# Residue replacements in a minibinder against peptide deformylase

The target is bacterial peptide deformylase.

Target sequence: MSPSTILQLGHPCLRQVAAPVDHVEAPQIQRLIDDLLTTTTATHGVGIAAPQVGESCQVVIIASHPNPRYPEAPAMKPMALINPQIVAHSDEVVSGWEGCLSVPGRRGVVWRYRQVEVAYLDRWGREQQREFSDFVARIVQHEVDHLQGKVFLDRVKQPQDVLDEQTYWQRR

Starting binder sequence: MKIGPSDFELPDDLTPAERRRAERLLRRFLRRQSRRGWTVVPPDPDSKRPPYLRLNGITARLRR

Here is the predicted structure of the unmutated complex.
Amino acid sequence: MSPSTILQLGHPCLRQVAAPVDHVEAPQIQRLIDDLLTTTTATHGVGIAAPQVGESCQVVIIASHPNPRYPEAPAMKPMALINPQIVAHSDEVVSGWEGCLSVPGRRGVVWRYRQVEVAYLDRWGREQQREFSDFVARIVQHEVDHLQGKVFLDRVKQPQDVLDEQTYWQRR
Amino acid sequence: MKIGPSDFELPDDLTPAERRRAERLLRRFLRRQSRRGWTVVPPDPDSKRPPYLRLNGITARLRR
């Protein structure tokens, strides 16, 4: 299976509110999940949302792992969250740098809740409710934003909190 | 603003056993958030549908 092309800002799918998935076990949804997993692996990503590959439905992949961009990222088995809803969050917020393949060449400082509780369906349609913390919580919030037609630049507070990729790496 | 179990409406089509379970889940969920000072997050208020929480497959809608 070849990885999908990741859409960039300007494509209308990135600004649409994604539709809920009605039949998680339907073959087209299962294929989409596999495609997103393949695409995330091929791009060395820590997460991806279905709108980024042109599918306006509520499917995201969370796949944290240590990498040059995020050396402290915790490792985990990649997981699919279908129809995810953040049902509760901590009062504590933390800042951190984010980037996105749909916003190439740019990184920004984004404030996220340190912890979130998320209700979702796994890839087999089973009801799940889990807490995510720290970096994984950041990924979850980033990917859920895509399902609402939002990208990380929408969450940056001040213009100086956005850097081009080259400048970002020079300052590290 | 405090949000308690009486602020939510459960589905009309639950069996009595399912309703009791859903009420326990909602109470435990809300108590958990209160104990740790977490905010309960209903869906987008701009939606035409009433705000809701999905808890273990049960939809609890926020009363008007």

All structures and outcomes here are computed predictions, not laboratory measurements.

## Trial 1: R32K, R36G, V41K

There is reason to expect that R32K, R36G and V41K together make binding much weaker, so the starting design remains the parent. In that design, binder Arg32 and Arg36 form salt bridges with target Glu117, and Arg36 also reaches target Glu131. Binder Val41 lies against target Val87, Ala88 and His89. The variant cannot be placed reliably, so disrupted charge pairing is only a possible cause.

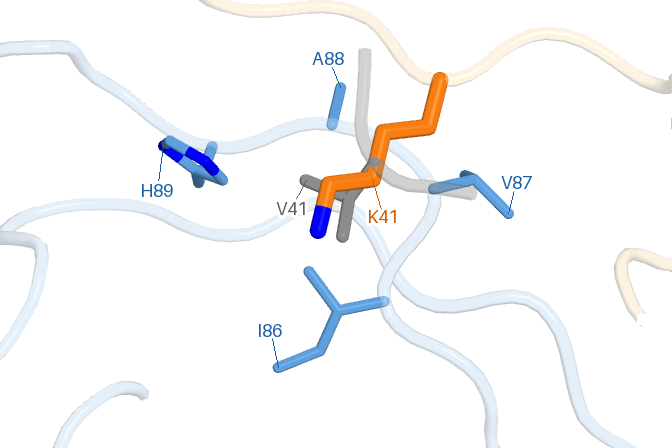
V41K beside target Val87, Ala88 and His89, with the old side chain gray, the new one orange and target residues blue. The close-ups each come from a single predicted structure, whose polar contacts are dashed; the text goes by what most predictions agree on, which may be fewer bonds.

## Trial 2: T39Y, R54Y

The T39Y/R54Y variant looks like a worse binder than the parent in the prediction. Binder Tyr39 keeps threonine's hydrogen bonds to target His89 and Asp91. Binder Tyr54 trades a salt bridge with target Glu127 for packing against target Ala119, Tyr120, Leu121 and Glu127. Binder Phe29 and Val41 lose some packing, but neither replacement can be singled out as the cause.

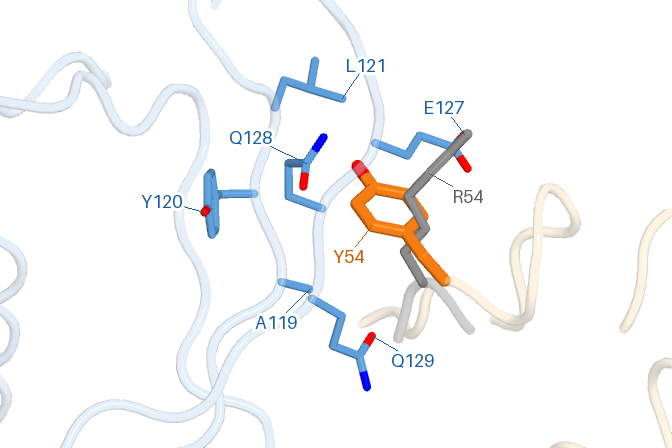
R54Y near target Ala119, Tyr120, Leu121 and Glu127, with the old binder superimposed on the new pose.

## Trial 3: R32A, G37A, P42L

For the R32A/G37A/P42L variant, predicted affinity falls sharply relative to the parent, and no dependable binding geometry emerges. Alanine cannot keep the salt bridge from binder Arg32 to target Glu117. Binder Gly37 and Pro42 only graze the target in the parent, although they may help shape their loop.

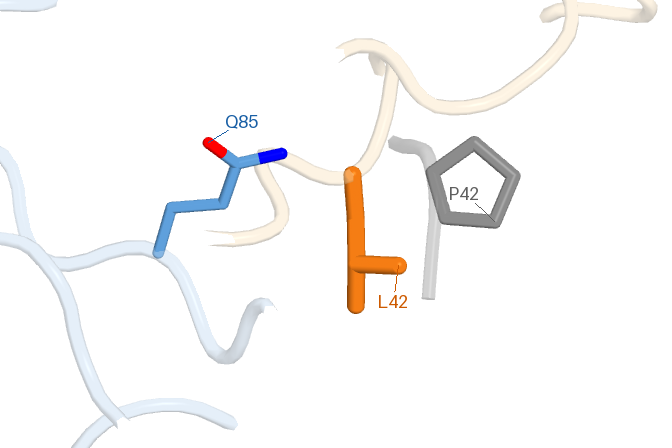
P42L near target Gln85, with the variant superimposed on the parent's pose.

## Trial 4: G37K, V41W, R54V

G37K, V41W and R54V together are expected to make binding much weaker. Binder Lys37, like glycine, makes little contact. Binder Trp41 keeps the backbone hydrogen bond to target Val87 but loses packing against target Ala88 and His89, perhaps because of its bulk. Binder Val54 rests against target Glu127 and Gln128 without arginine's salt bridge.

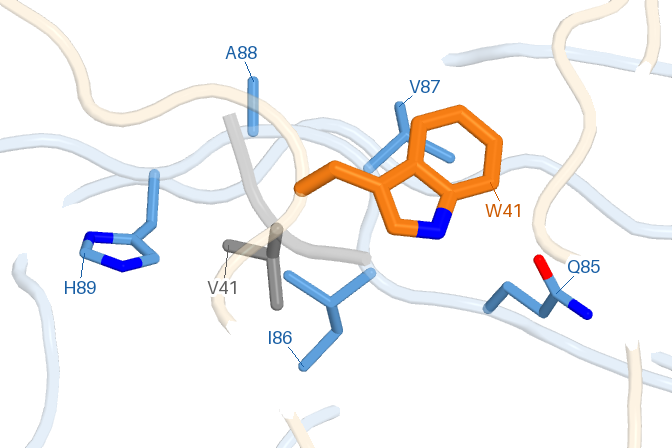
V41W beside target Val87, Ala88 and His89.

## Trial 5: S47L, K48P, R54F

The S47L/K48P/R54F variant is modelled as a better binder and becomes the parent. Binder positions 47 and 48 previously had no stable contact; now Leu47 meets target Gln148 and Pro48 brushes target Val17. Binder Phe54 gives up the salt bridge to cover target Ala119, Tyr120, Leu121 and Glu127, and its backbone hydrogen bond moves from target Gln85 to Gln129. A ring plausibly suits this partly nonpolar patch, but tyrosine makes the same contacts in trial 2, so the accompanying replacements may matter too.

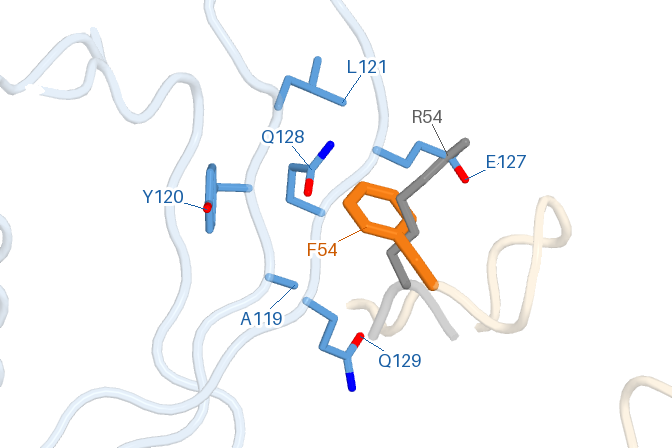
R54F near target Ala119, Tyr120, Leu121 and Glu127, with the old binder superimposed on the new pose.

## Trial 6: F29L, P48L, F54I

For the F29L/P48L/F54I variant, computed affinity falls far below the parent's. The binder loses a loop proline, the Phe29 ring against target Val87 and Glu117, and the Phe54 ring on the patch around target Tyr120. Aliphatic side chains may cover these surfaces less well, but the variant's placement is too uncertain to tell.

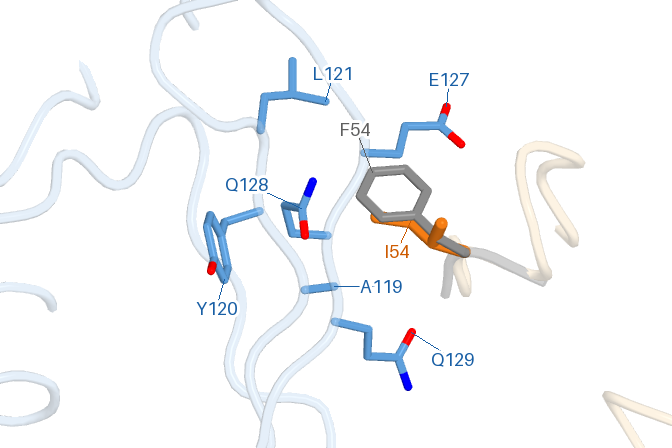
F54I beside target Ala119, Tyr120, Leu121 and Glu127.

## Trial 7: L53Y, G57W

There is reason to expect that L53Y with G57W makes binding weaker. Binder Leu53 sits against target Val87, whereas Tyr53 contacts target Gln85, and neighboring binder Tyr52 loses its hold on that glutamine. Binder Trp57 adds almost no contact, so the lost nonpolar pairing may go uncompensated.

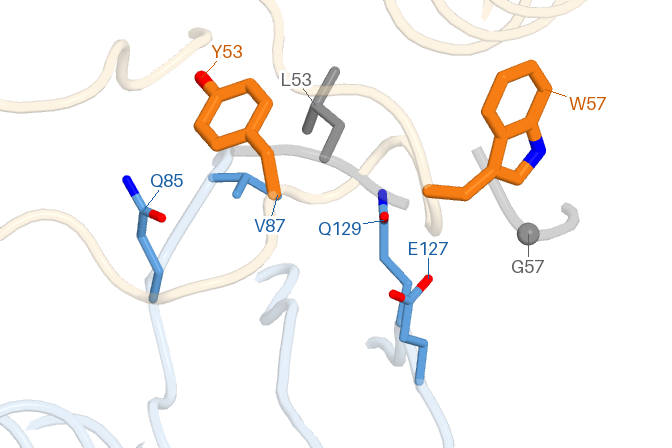
L53Y and G57W with target Gln85, Val87, Glu127 and Gln129.

## Trial 8: Y52V, T59V

The Y52V/T59V variant looks like a better binder in the prediction and becomes the parent. Binder Val52 keeps the backbone hydrogen bond to target Gln85 but sheds tyrosine's packing and its bond to target Asn83. Binder Val59, like threonine, only skims target Glu127. Binder Pro50 gains a backbone hydrogen bond to target Gln85, which may indicate a better-seated loop, though the contacts do not fully explain the gain.

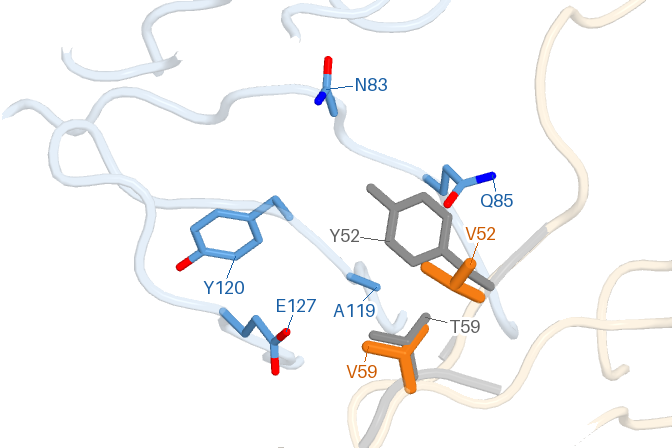
Y52V and T59V with target Asn83, Gln85, Ala119 and Glu127.

## Trial 9: Q33H, L47I, P48L

For the Q33H/L47I/P48L variant, predicted affinity drops steeply. Binder His33 preserves glutamine's contacts, but Ile47 nearly loses target Gln148, and binder Leu48 keeps target Pro20 while leaving Val17. The salt bridge from binder Arg36 to target Glu117 also disappears, suggesting a poorer fit in both loop and helix.

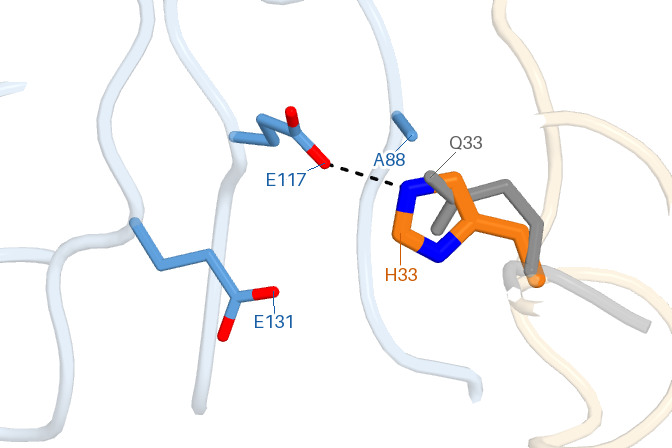
Q33H beside target Ala88, Glu117 and Glu131.

## Trial 10: R36K, L53W, F54R

R36K, L53W and F54R together are expected to weaken binding greatly. Binder Lys36 retains the salt bridges, and Trp53 still meets target Val87. Binder Arg54 pairs again with target Glu127 but forfeits the ring's packing and the backbone bond to target Gln129, while binder Leu47 and Pro50 lose their contacts. The restored charge pair apparently does not offset these losses.

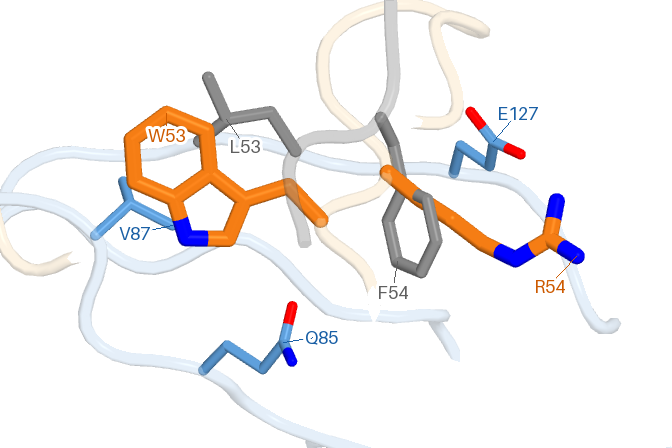
F54R and L53W near target Gln85, Val87 and Glu127, with the old binder superimposed on the new pose.

## Trial 11: R32N, F54M

The R32N/F54M variant is modelled as a far worse binder than the parent, with no reliable position on the target. Neutral asparagine cannot reproduce the salt bridges from binder Arg32 to target Glu117 and Glu131, and methionine lacks the flat face of binder Phe54. Either loss could contribute.

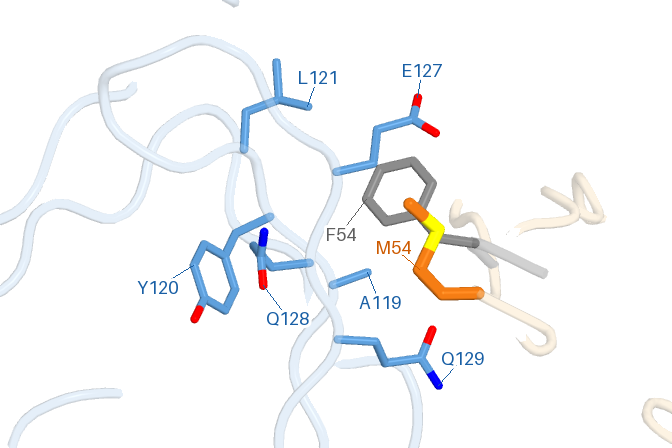
F54M beside target Ala119, Tyr120, Leu121 and Glu127.

## Trial 12: R32E, R49E, G57T

For the R32E/R49E/G57T variant, computed affinity falls sharply. Binder Glu32 has no lasting contact where arginine paired with target Glu117 and Glu131, consistent with repulsion between like charges. Binder Glu49 loses arginine's packing against target Pro20, and binder position 57 stays peripheral.

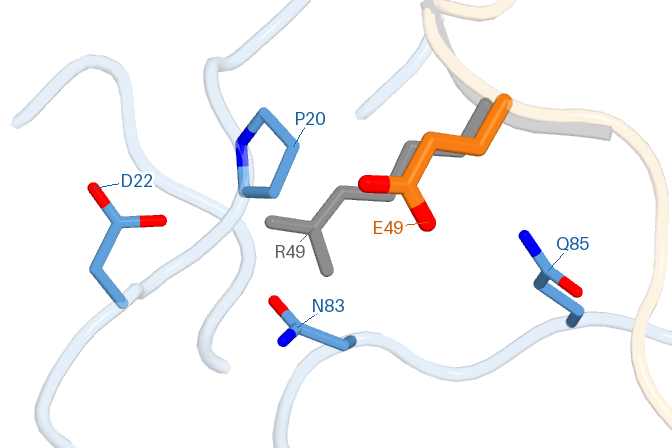
R49E near target Pro20, Asp22, Asn83 and Gln85.

## Trial 13: R36Y, P50I, F54Y

There is reason to expect that R36Y, P50I and F54Y make binding much weaker. Binder Tyr36 loses the salt bridges to target Glu117 and Glu131, binder Ile50 loses the backbone bond to target Gln85, and binder Gln33 also disengages. Binder Tyr54 reproduces phenylalanine's contacts, making the other replacements likelier causes.

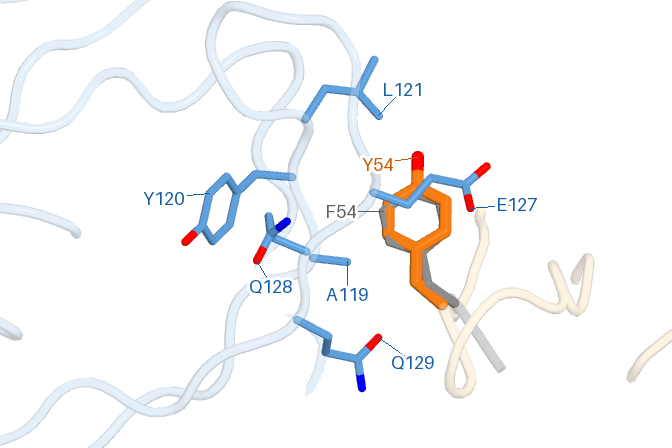
F54Y beside target Ala119, Tyr120, Leu121 and Glu127.

## Trial 14: Q33N, V40R, L53Q

The Q33N/V40R/L53Q variant looks like a far worse binder in the prediction, and its contacts cannot be assigned confidently. Shortening binder Gln33 may break its hydrogen bond to target Glu117. The other replacements put charged or polar groups near nonpolar target Val87, a plausible mismatch.

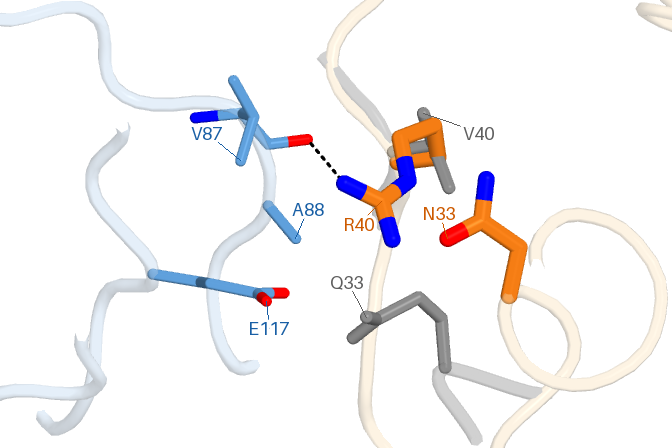
V40R and Q33N with target Val87, Ala88 and Glu117.

## Trial 15: F29W, V41P, F54Y

For the F29W/V41P/F54Y variant, predicted affinity rises, and it becomes the parent. Binder Trp29 keeps phenylalanine's packing, adds target Ala88 and hydrogen-bonds to target Glu117, while binder Gln33 loses its bond to that glutamate. Binder Pro41, lacking a backbone NH, gives up the bond to target Val87 and rests against target His89. Binder Tyr54 leaves the contacts at its position unchanged. Tryptophan's larger ring and donor NH may explain the gain, but no variant isolates them.

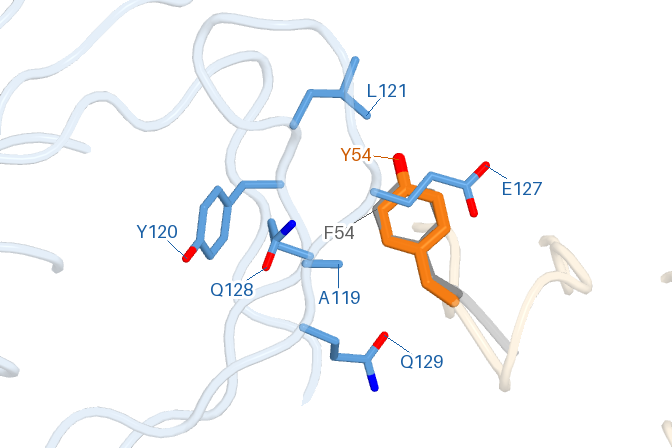
F54Y with target Ala119, Tyr120, Leu121 and Glu127.

## Trial 16: Q33S, L53F

Q33S with L53F is expected to make binding much weaker. The short binder Ser33 scarcely reaches target Ala88, where glutamine packed, while binder Phe53 keeps contact with target Val87. Binder Arg36 loses its salt bridge to target Glu117 and binder Pro48 leaves target Val17, suggesting effects beyond the replaced sites.

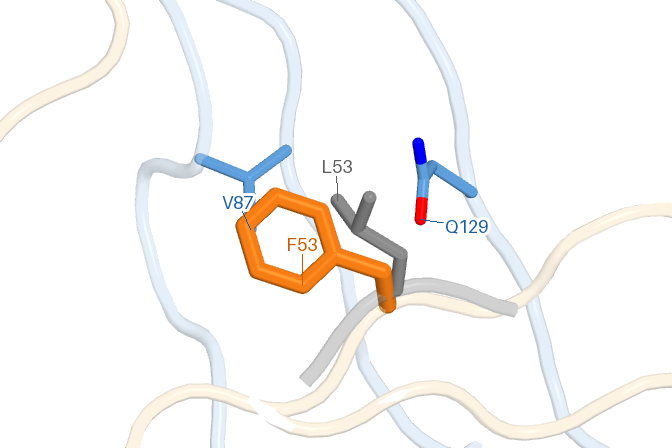
L53F beside target Val87 and Gln129.

## Trial 17: Q33R, T39N, L47F

The Q33R/T39N/L47F variant is modelled as a far worse binder than the parent. Binder Asn39 keeps threonine's contacts, and Phe47 extends to target Gln58 and Leu147. Binder Arg33 exchanges packing against target Ala88 for salt bridges with target Glu117 and Glu131, but binder Arg36 loses the former and Arg32 the latter. The arginines may compete for the same partners.

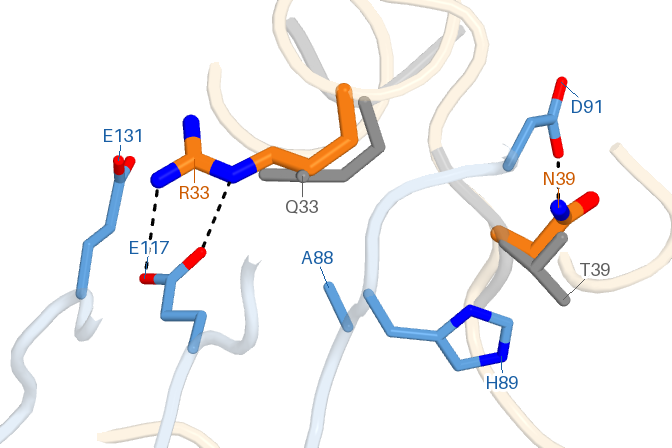
T39N and Q33R with target His89, Asp91, Glu117 and Glu131.

## Trial 18: R49M, Y54Q

For the R49M/Y54Q variant, computed affinity falls far below the parent's. Binder Met49 still lies against target Pro20 but cannot form arginine's salt bridge with target Asp22. Binder Gln54 gains a hydrogen bond to target Glu127 but leaves target Ala119, Tyr120 and Leu121. Both losses may contribute.

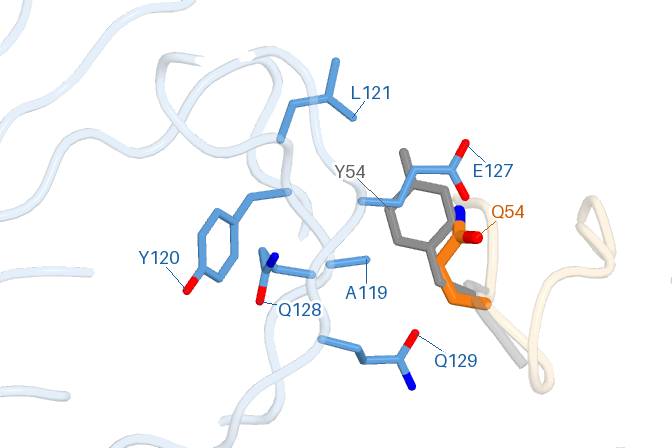
Y54Q beside target Ala119, Tyr120, Leu121 and Glu127.

## Final design: F29W, V41P, S47L, K48P, Y52V, R54Y, T59V

The best design is the trial 15 variant, which builds on trials 5 and 8. Its interface is confidently modelled, and it is predicted to bind far better than the starting design.

Final binder sequence: MKIGPSDFELPDDLTPAERRRAERLLRRWLRRQSRRGWTVPPPDPDLPRPPVLYLNGIVARLRR

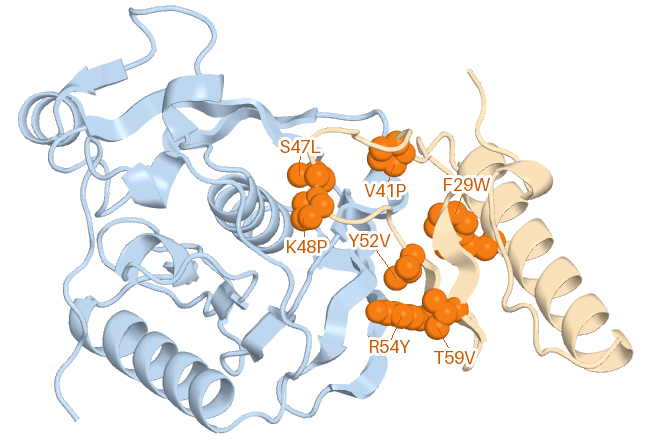
The final complex, with the target pale blue, the binder pale orange and side chains that differ from the start as orange spheres.

Because every trial combines replacements, preferences at single positions are inferences. On the binder helix, the predictions favor Arg32 and Arg36 facing the acidic target pair Glu117 and Glu131, alongside Gln33 and a large aromatic residue at position 29. Binder Trp38, never replaced, packs broadly against the target strands around His89 and Val116, while binder Thr39 hydrogen-bonds to target His89 and Asp91.

Further along the binder, the favored combination has compact Pro41, Leu47 against target Gln148, Pro48 against target Val17 and Pro20, and a positive Arg49 near target Asp22. Binder Pro50 and Val52 hold target Gln85 through backbone hydrogen bonds. Binder Leu53 meets target Val87, and phenylalanine or tyrosine at binder position 54 covers the patch around target Tyr120.

The predictions disfavor variants that replace binder Arg32 or Arg36, crowd them with another arginine, put an aromatic or polar residue at position 53, or remove the ring at position 54. They also warn against gaining a new contact at the cost of established ones.